The surface covered by this binder lay on an HTH cro/C1-type domain-containing protein from Oscillospiraceae. It spanned helices and their adjoining loops, mixing tyrosine and leucine side chains with polar groups, exposed backbone and an aspartate.

Target sequence: MKKEIRIPAYKRIWCKIRYYQQLNDITNETLAKYLNISVRTLSTYDKDAKNLTLGSIDGFLYNTGLSLEQLNTL

Starting binder, a 125-residue nanobody: QVQLVESGGGLVQAGGSLRLACIASGRTSIVNAMAWFRQAPGKEREFVAAIKLRKGTTYYGESVKGRFTISRDNAKNTVYLQMNRLKPEDTAVYFCAAALIVYSLRLPESDADFWGQGTQVTVSS

Predicted structure:
């Protein structure tokens, strides 16, 4: 029996941001700088990323050189 | 945008050594790994070596392991390939490549986002 699970878009994107960080050996300090948030906020988003803004995502894409499509397909 | 320029190629006798350099320019902060590939006439492009720029972790193709050394100088945005005990079989055009995302340190050609123009290395008997 197949089970279909919907993951909120903001959670999916946050997981991909963390995966990018893991793949490329990026520190929490650097990741927070890319997102223009505090290091403490990273932990908050690990629990619930609903407040992750498009502005933070845009900053991340700018600083990493990734397109939104590249991030989505990680 | 990132530009890669190779240098250091040339003609060398078998058993000799040569050092290649690849200088990255432009938005170099987005590059997470750099690698060397080579292509001999009539052959497919072959992975030679790669390095993760933040940690310095390296990986080598089997045909060059123990003879070639990849290294980095992040302050100069430069990666080097020291090639020792060169063989005629090492004759090829050597290409520098750079990647935005490092899924595997054995970098597939398709994962490279930026390429240099190549530098010729010729090893005579």
């Amino acid at each position: 029996m197949k089970k279909e699970i919907r993951i909120p878009a903001y959670k999916r994107i946050w997981c991909k941001i963390r995966y990018y960080q893991q793949l490329n050996d990026i520190t929490n300090e650097t990741l927070a700088k890319y997102l223009n948030i505090s290091v403490r906020t990273l932990s908050t988003y690990d629990k619930d990323a609903k407040n992750l803004t498009l502005g933070s995502i845009d900053g991340f894409l700018y600083n990493t050189g990734l397109s939104l499509e590249q991030l989505n397909t990680l | 945008q990132v530009q890669l320029v190779e240098s250091g190629g040339g003609l060398v006798q078998a058993g000799g050594s040569l050092r290649l350099a690849c200088i990255a320019s432009g938005r170099t902060s987005i590059v997470n790994a750099m690698a060397w590939f080579r292509q001999a006439p009539g052959k497919e492009r072959e992975f030679v070596a790669a390095i993760k720029l933040r940690k310095g972790t390296t990986y080598y193709g089997e045909s060059v392991k123990g003879r070639f050394t990849i290294s980095r100088d992040n302050a100069k945005n430069t990666v080097y390939l020291q090639m020792n005990r060169l063989k005629p079989e090492d004759t090829a055009v050597y290409f520098c490549a750079a990647a935005l995302i490092v899924y595997s340190l054995r970098l597939p050609e398709s994962d490279a986002d930026f390429w240099g123009q190549g530098t010729q290395v010729t090893v005579s008997s």

All structures and binding effects described here were computed, and none was measured. Numbering runs sequentially along each chain and follows no antibody scheme.

In the starting model, the binder's CDR1 loop reached target residues Tyr20, Asn24, Tyr62, Thr64 and Gly65. CDR2 gathered basic side chains around the target's Asp25, while CDR3 lay against its Tyr20, Leu23, Leu66 and Leu74. Each variant was made from the current lead, initially this design, and compared with it.

## Variant 1

The binder was modified through N32L/L100I/Y103F/D113S, and its predicted affinity fell sharply. In the lead, binder Asn32 had hydrogen-bonded to the target's Tyr20 and Asn24, bonds that a leucine side chain cannot make. Binder Leu100 had rested on target Leu66, and binder Tyr103 on target Leu23 and Leu74. The variant could not be placed reliably, so the loss of those polar bonds was only one possible cause.

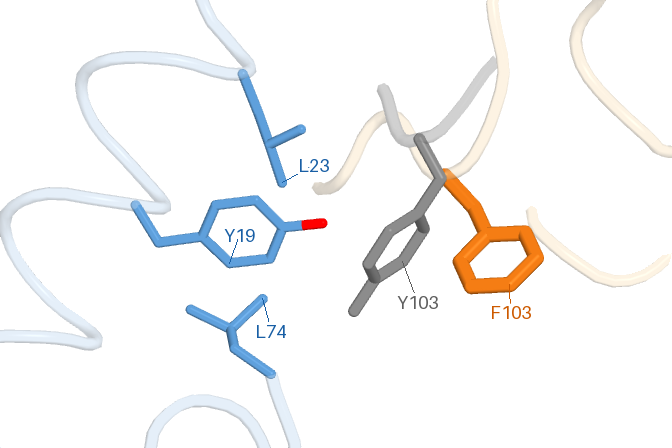
Y103F overlaid on the earlier pose, with the old side chain gray, the new one orange, and target Tyr19, Leu23 and Leu74 blue. In every panel, a dashed line is a polar contact in that particular model; some don't hold up in repeat predictions, and the text doesn't count them.

## Variant 2

Against the current lead, R27M/R54H/I101L was predicted to bind far more weakly. Binder Arg27 had hydrogen-bonded to the target's Tyr62 backbone, and binder Arg54 to the target's Asn24 backbone and Tyr34. Methionine offers no equivalent donor and histidine has less reach, while leucine at 101 reshaped a side chain that had met target Tyr20, Leu66 and Leu74. No dependable pose emerged to separate these possibilities.

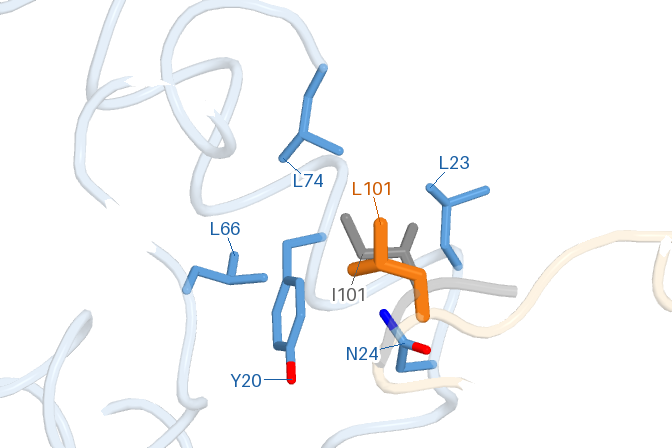
I101L superimposed on the earlier pose, with target Tyr20, Leu66 and Leu74.

## Variant 3

Judged against the current lead, T57R/L100R/I101V/V102A conferred improved predicted binding. Binder Arg100 exchanged leucine's packing against target Leu66 for hydrogen bonds to the target's Gly65 backbone and Gln70, suggesting that this edge suited a long polar side chain. The smaller Val101 kept target Tyr20 and Leu74 but released Leu66, and Ala102 preserved the binder's backbone bond to target Asn24.

Binder Arg57 gained a salt bridge with target Asp25 as binder Lys52 lost its own, and binder Asn32 lost its hydrogen bond to target Asn24. All four replacements were carried forward.

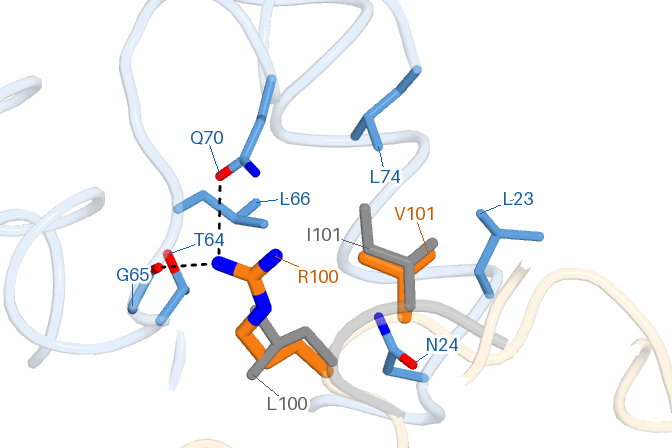
L100R/I101V with target Gly65, Leu66, Gln70 and Leu74.

## Variant 4

As a result of R27K/S29T/A33L, computed affinity increased. Binder Lys27 kept arginine's bond to the target's Tyr62 backbone. Binder Thr29, like serine, only grazed target Tyr34, and position 33 still made no lasting contact. The salt bridge with target Asp25 returned from binder Arg57 to Lys52. These contacts did not clearly explain the gain, but the variant became the lead.

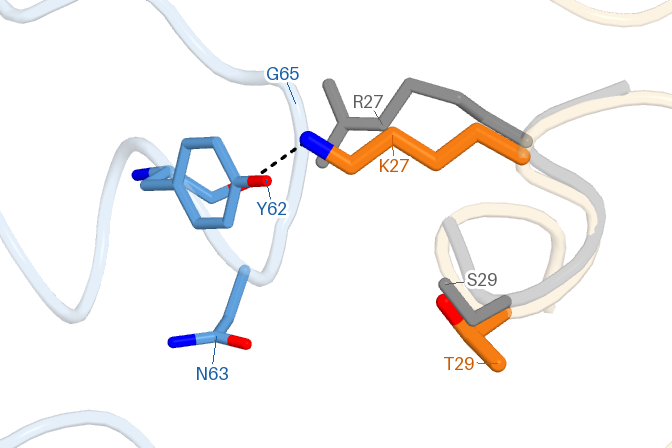
R27K/S29T beside target Tyr62, Asn63 and Gly65.

## Variant 5

Introduced into the current lead, R100L/V101I produced a loss in predicted binding. Both restored residues packed against target Leu66 again, but arginine's hydrogen bonds to the target's Gly65 backbone and Gln70 disappeared. Binder Arg54 regained its bond to the target's Asn24 backbone. This reversal supported keeping Arg100 and Val101 as a pair, and suggested that their polar contacts outweighed extra hydrophobic packing.

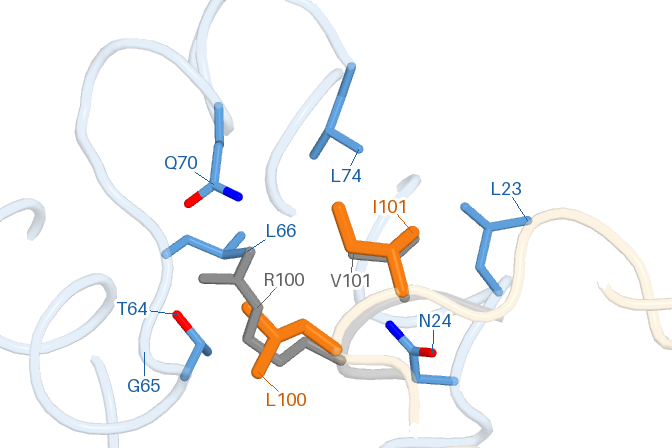
R100L/V101I near target Gly65, Leu66, Gln70 and Leu74.

## Variant 6

Applied to the same lead, K27R/I30N/L33Q/R100L was predicted to be highly detrimental to binding. Binder Leu100 again traded hydrogen bonds for contact with target Leu66. Binder Asn30 touched target Thr64 but lost isoleucine's packing against Gly65. Binder Arg27 kept the bond to target Tyr62, and Gln33 stayed out of steady contact. Positions 30 and 100 were therefore the likelier causes, though neither was isolated.

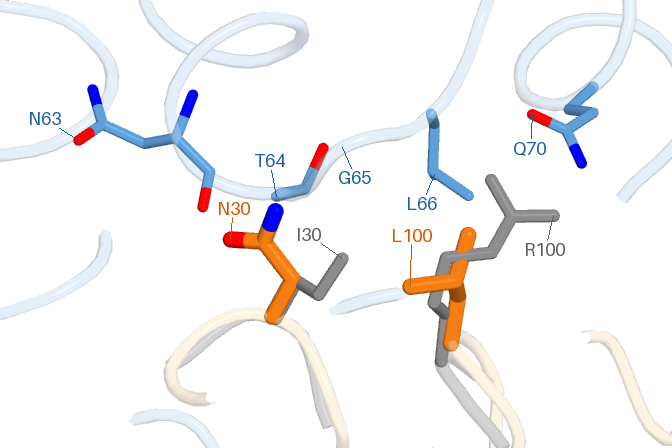
R100L/I30N with target Thr64, Gly65, Leu66 and Gln70.

## Variant 7

The binder was next modified through P108S/D111R, and its predicted affinity rose. Neither CDR3 position contacted the target consistently, before or after, so the contacts offered no explanation. Removing proline can free a loop's backbone, and replacing aspartate with arginine makes the binder more positive, but either mechanism was conjecture. Both replacements entered the lead.

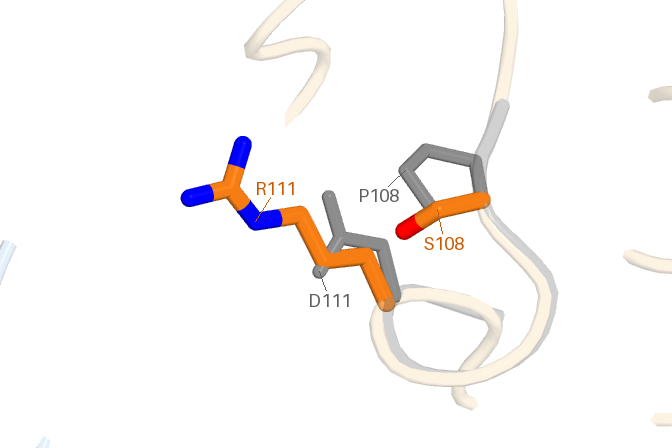
P108S/D111R, with no target residue near enough to draw.

## Variant 8

Compared with the current lead, K27R/V101I/A102V/Y103V gave much weaker modelled binding. Binder Tyr103 had covered target Leu23 and Leu74, whereas valine scarcely reached Leu23. Binder Ile101 gained target Leu66 but lost Tyr20, and binder Arg100 lost its bond to target Gln70. New hydrogen bonds to the target's Asn24 and Tyr20, and added packing against its Tyr62 and Asn24, did not compensate. Losing the aromatic ring plausibly contributed.

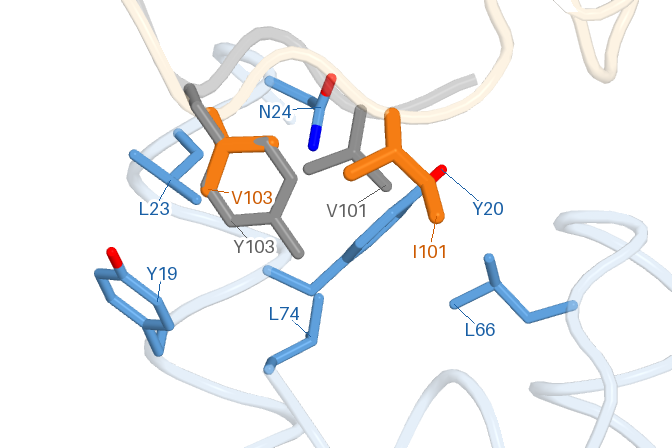
V101I/Y103V among target Tyr20, Leu23, Leu66 and Leu74.

## Variant 9

Judged against the current lead, N32D/R100P/V101I conferred greatly diminished predicted binding, and no trustworthy complex was obtained. Aspartate put a negative charge where binder Asn32 had bonded to target Tyr20 and leaned on Asn24. Proline removed the side chain that had reached target Gly65 and Gln70, and it may also have distorted CDR3.

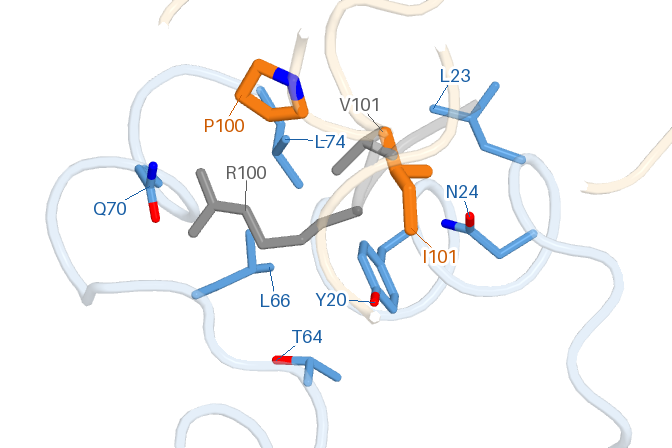
V101I/R100P with target Tyr20, Leu66, Gln70 and Leu74.

## Variant 10

As a result of N32S/R100N/Y103E, expected affinity decreased steeply. The binder's placement was uncertain, leaving only the old contacts as a guide. Serine and asparagine remained polar but may have been too short to reach the target's Tyr20 and Gln70, respectively. Glutamate introduced a charge where the binder's tyrosine had lain against target Leu23 and Leu74, probably a poor match.

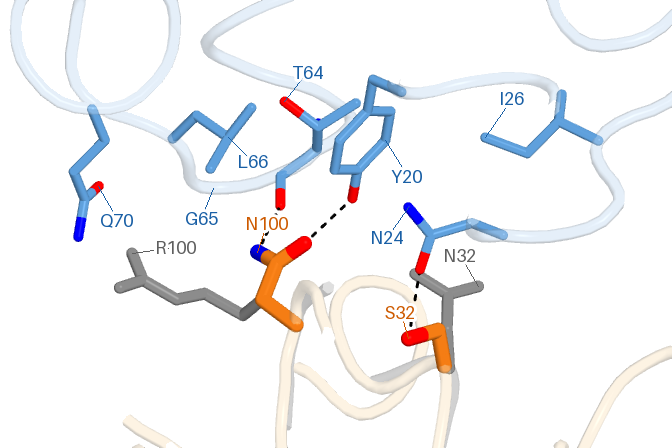
R100N/N32S near target Tyr20, Asn24, Gly65 and Gln70.

## Variant 11

Introduced into the current lead, I30T/V101Y produced a large loss in computed binding, with no reliable pose. Binder Val101 had fitted against target Tyr20 and Leu74, where a tyrosine ring may have been too bulky. Threonine at binder position 30 kept isoleucine's branching but offered less nonpolar surface to target Thr64 and Gly65.

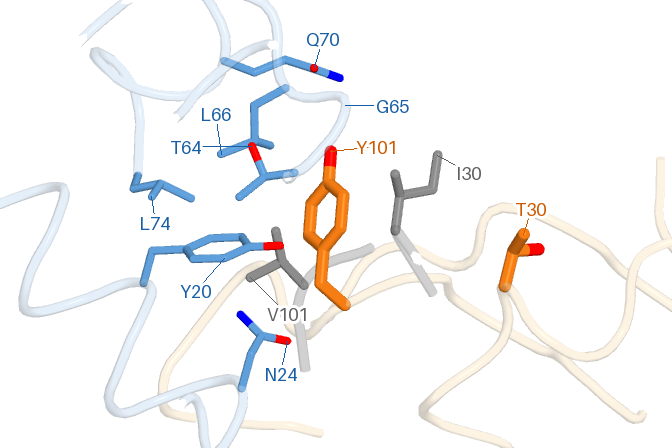
V101Y/I30T beside target Tyr20, Thr64, Gly65 and Leu74.

## Variant 12

Applied to the lead, K55N/R100H/A102H was predicted to harm binding severely. Asparagine removed a positive charge beside target Asp25, and histidine at 100 lacked arginine's reach. Binder Ala102 had bonded to target Asn24 through its backbone, so a ring there might have crowded that close approach. The modelled complex was too uncertain to confirm any of this.

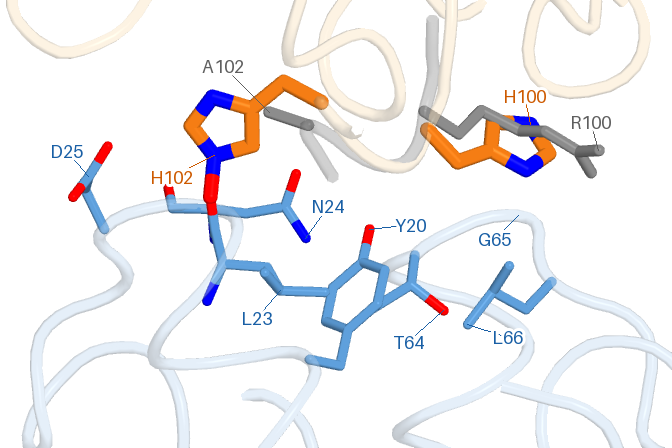
R100H/A102H with target Leu23, Asn24, Asp25 and Gly65.

## Variant 13

With the binder modified through K27I/I30H/V101M, predicted affinity fell a long way. Binder Ile27 lost lysine's bond to the target's Tyr62 backbone, although binder His30 bonded to that backbone and to target Gly65, and binder Met101 added contact with target Leu23. Meanwhile, binder Arg100 lost its hydrogen bonds to target Gly65 and Gln70, and binder Tyr103 left target Leu74. The larger residues at 30 and 101 may have gained contacts at their neighbours' expense.

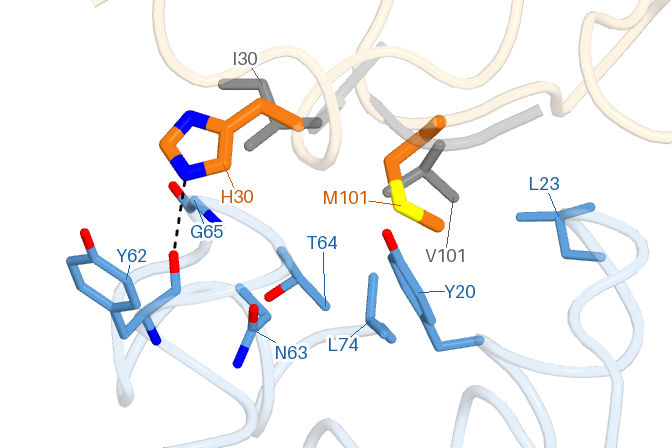
V101M/I30H among target Tyr20, Leu23, Tyr62, Gly65 and Leu74.

## Variant 14

Set against the current lead, R54K/V101I/A102V/Y103R was far weaker in predicted binding and yielded no convincing arrangement. Lysine kept the charge of binder Arg54 but lacked the broad guanidinium group of a residue that had met target Asp25, Ile26 and Tyr34. Arginine at 103, like glutamate earlier, put a charge at a position facing the target's leucines, which suggested that neither sign suited it.

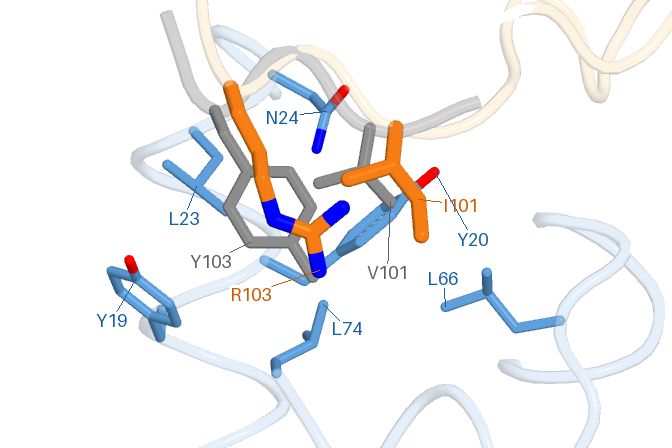
V101I/Y103R near target Tyr20, Leu23 and Leu74.

## Variant 15

Judged against the current lead, K52R/R54T/R100L/A102V conferred much poorer computed binding. Binder Lys52 had bonded to the target's Leu23 backbone and paired with its Asp25, a geometry that arginine might not reproduce. Threonine at 54 was probably too short to reach target Tyr34, and leucine again removed the donors at 100. The new contacts could not be established.

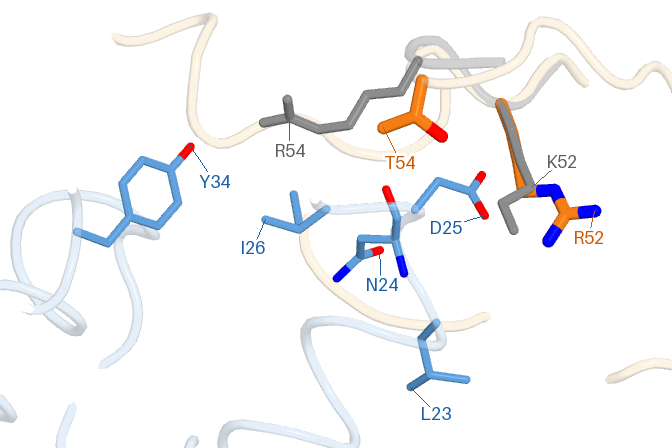
R54T/K52R laid over the earlier pose, with target Leu23, Asp25, Ile26 and Tyr34.

## Variant 16

As a result of I30D/R54V/R100Y/Y103I, predicted affinity decreased greatly. Aspartate brought a charge to a position that had packed against target Thr64 and Gly65. The binder also lost the arginines that had bonded to target Tyr34 and Gln70, and the ring over target Leu23 and Leu74. With every CDR altered and no settled pose, the cause could not be assigned.

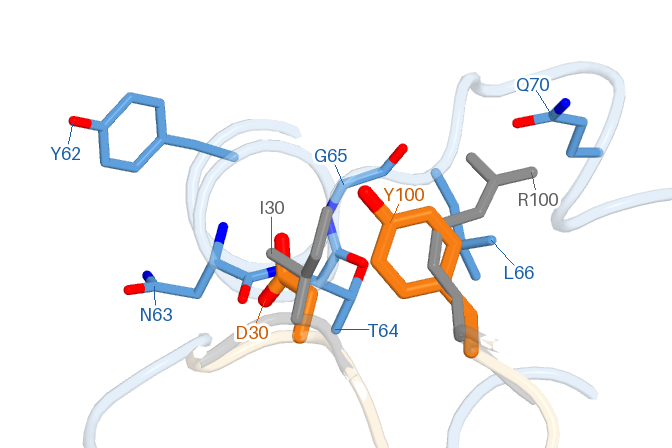
R100Y/I30D with target Thr64, Gly65, Leu66 and Gln70.

## The final design and what the target wants

The best design was variant 7: QVQLVESGGGLVQAGGSLRLACIASGKTTIVNLMAWFRQAPGKEREFVAAIKLRKGRTYYGESVKGRFTISRDNAKNTVYLQMNRLKPEDTAVYFCAAARVAYSLRLSESRADFWGQGTQVTVSS

It carried R27K/S29T/A33L/T57R/L100R/I101V/V102A/P108S/D111R and was predicted to bind far better than the start, with a confidently modelled interface.

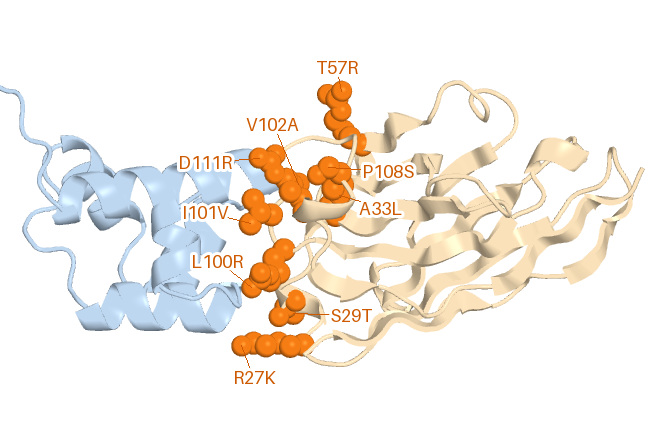
The final complex, with the target pale blue, the binder pale orange and side chains that differ from the start as orange spheres.

Because replacements always came in groups, the preferences at single positions remained inferences. In the binder's CDR3, the predictions favored arginine at 100 to reach target Gly65 and Gln70, paired with a compact valine at 101 against target Tyr20 and Leu74. They also favored a small residue at 102, its backbone bonded to target Asn24, and tyrosine at 103 over target Leu23 and Leu74.

In CDR1, they favored a donor such as lysine at 27 for the target's Tyr62 backbone, nonpolar isoleucine at 30, and neutral, polar asparagine at 32. In CDR2, they favored keeping the basic Lys52, Arg54 and Lys55 around target Asp25. They weighed against designs that shortened Arg100, enlarged Val101, made Ile30 polar or replaced Tyr103 with an aliphatic or charged residue, even when new contacts appeared elsewhere.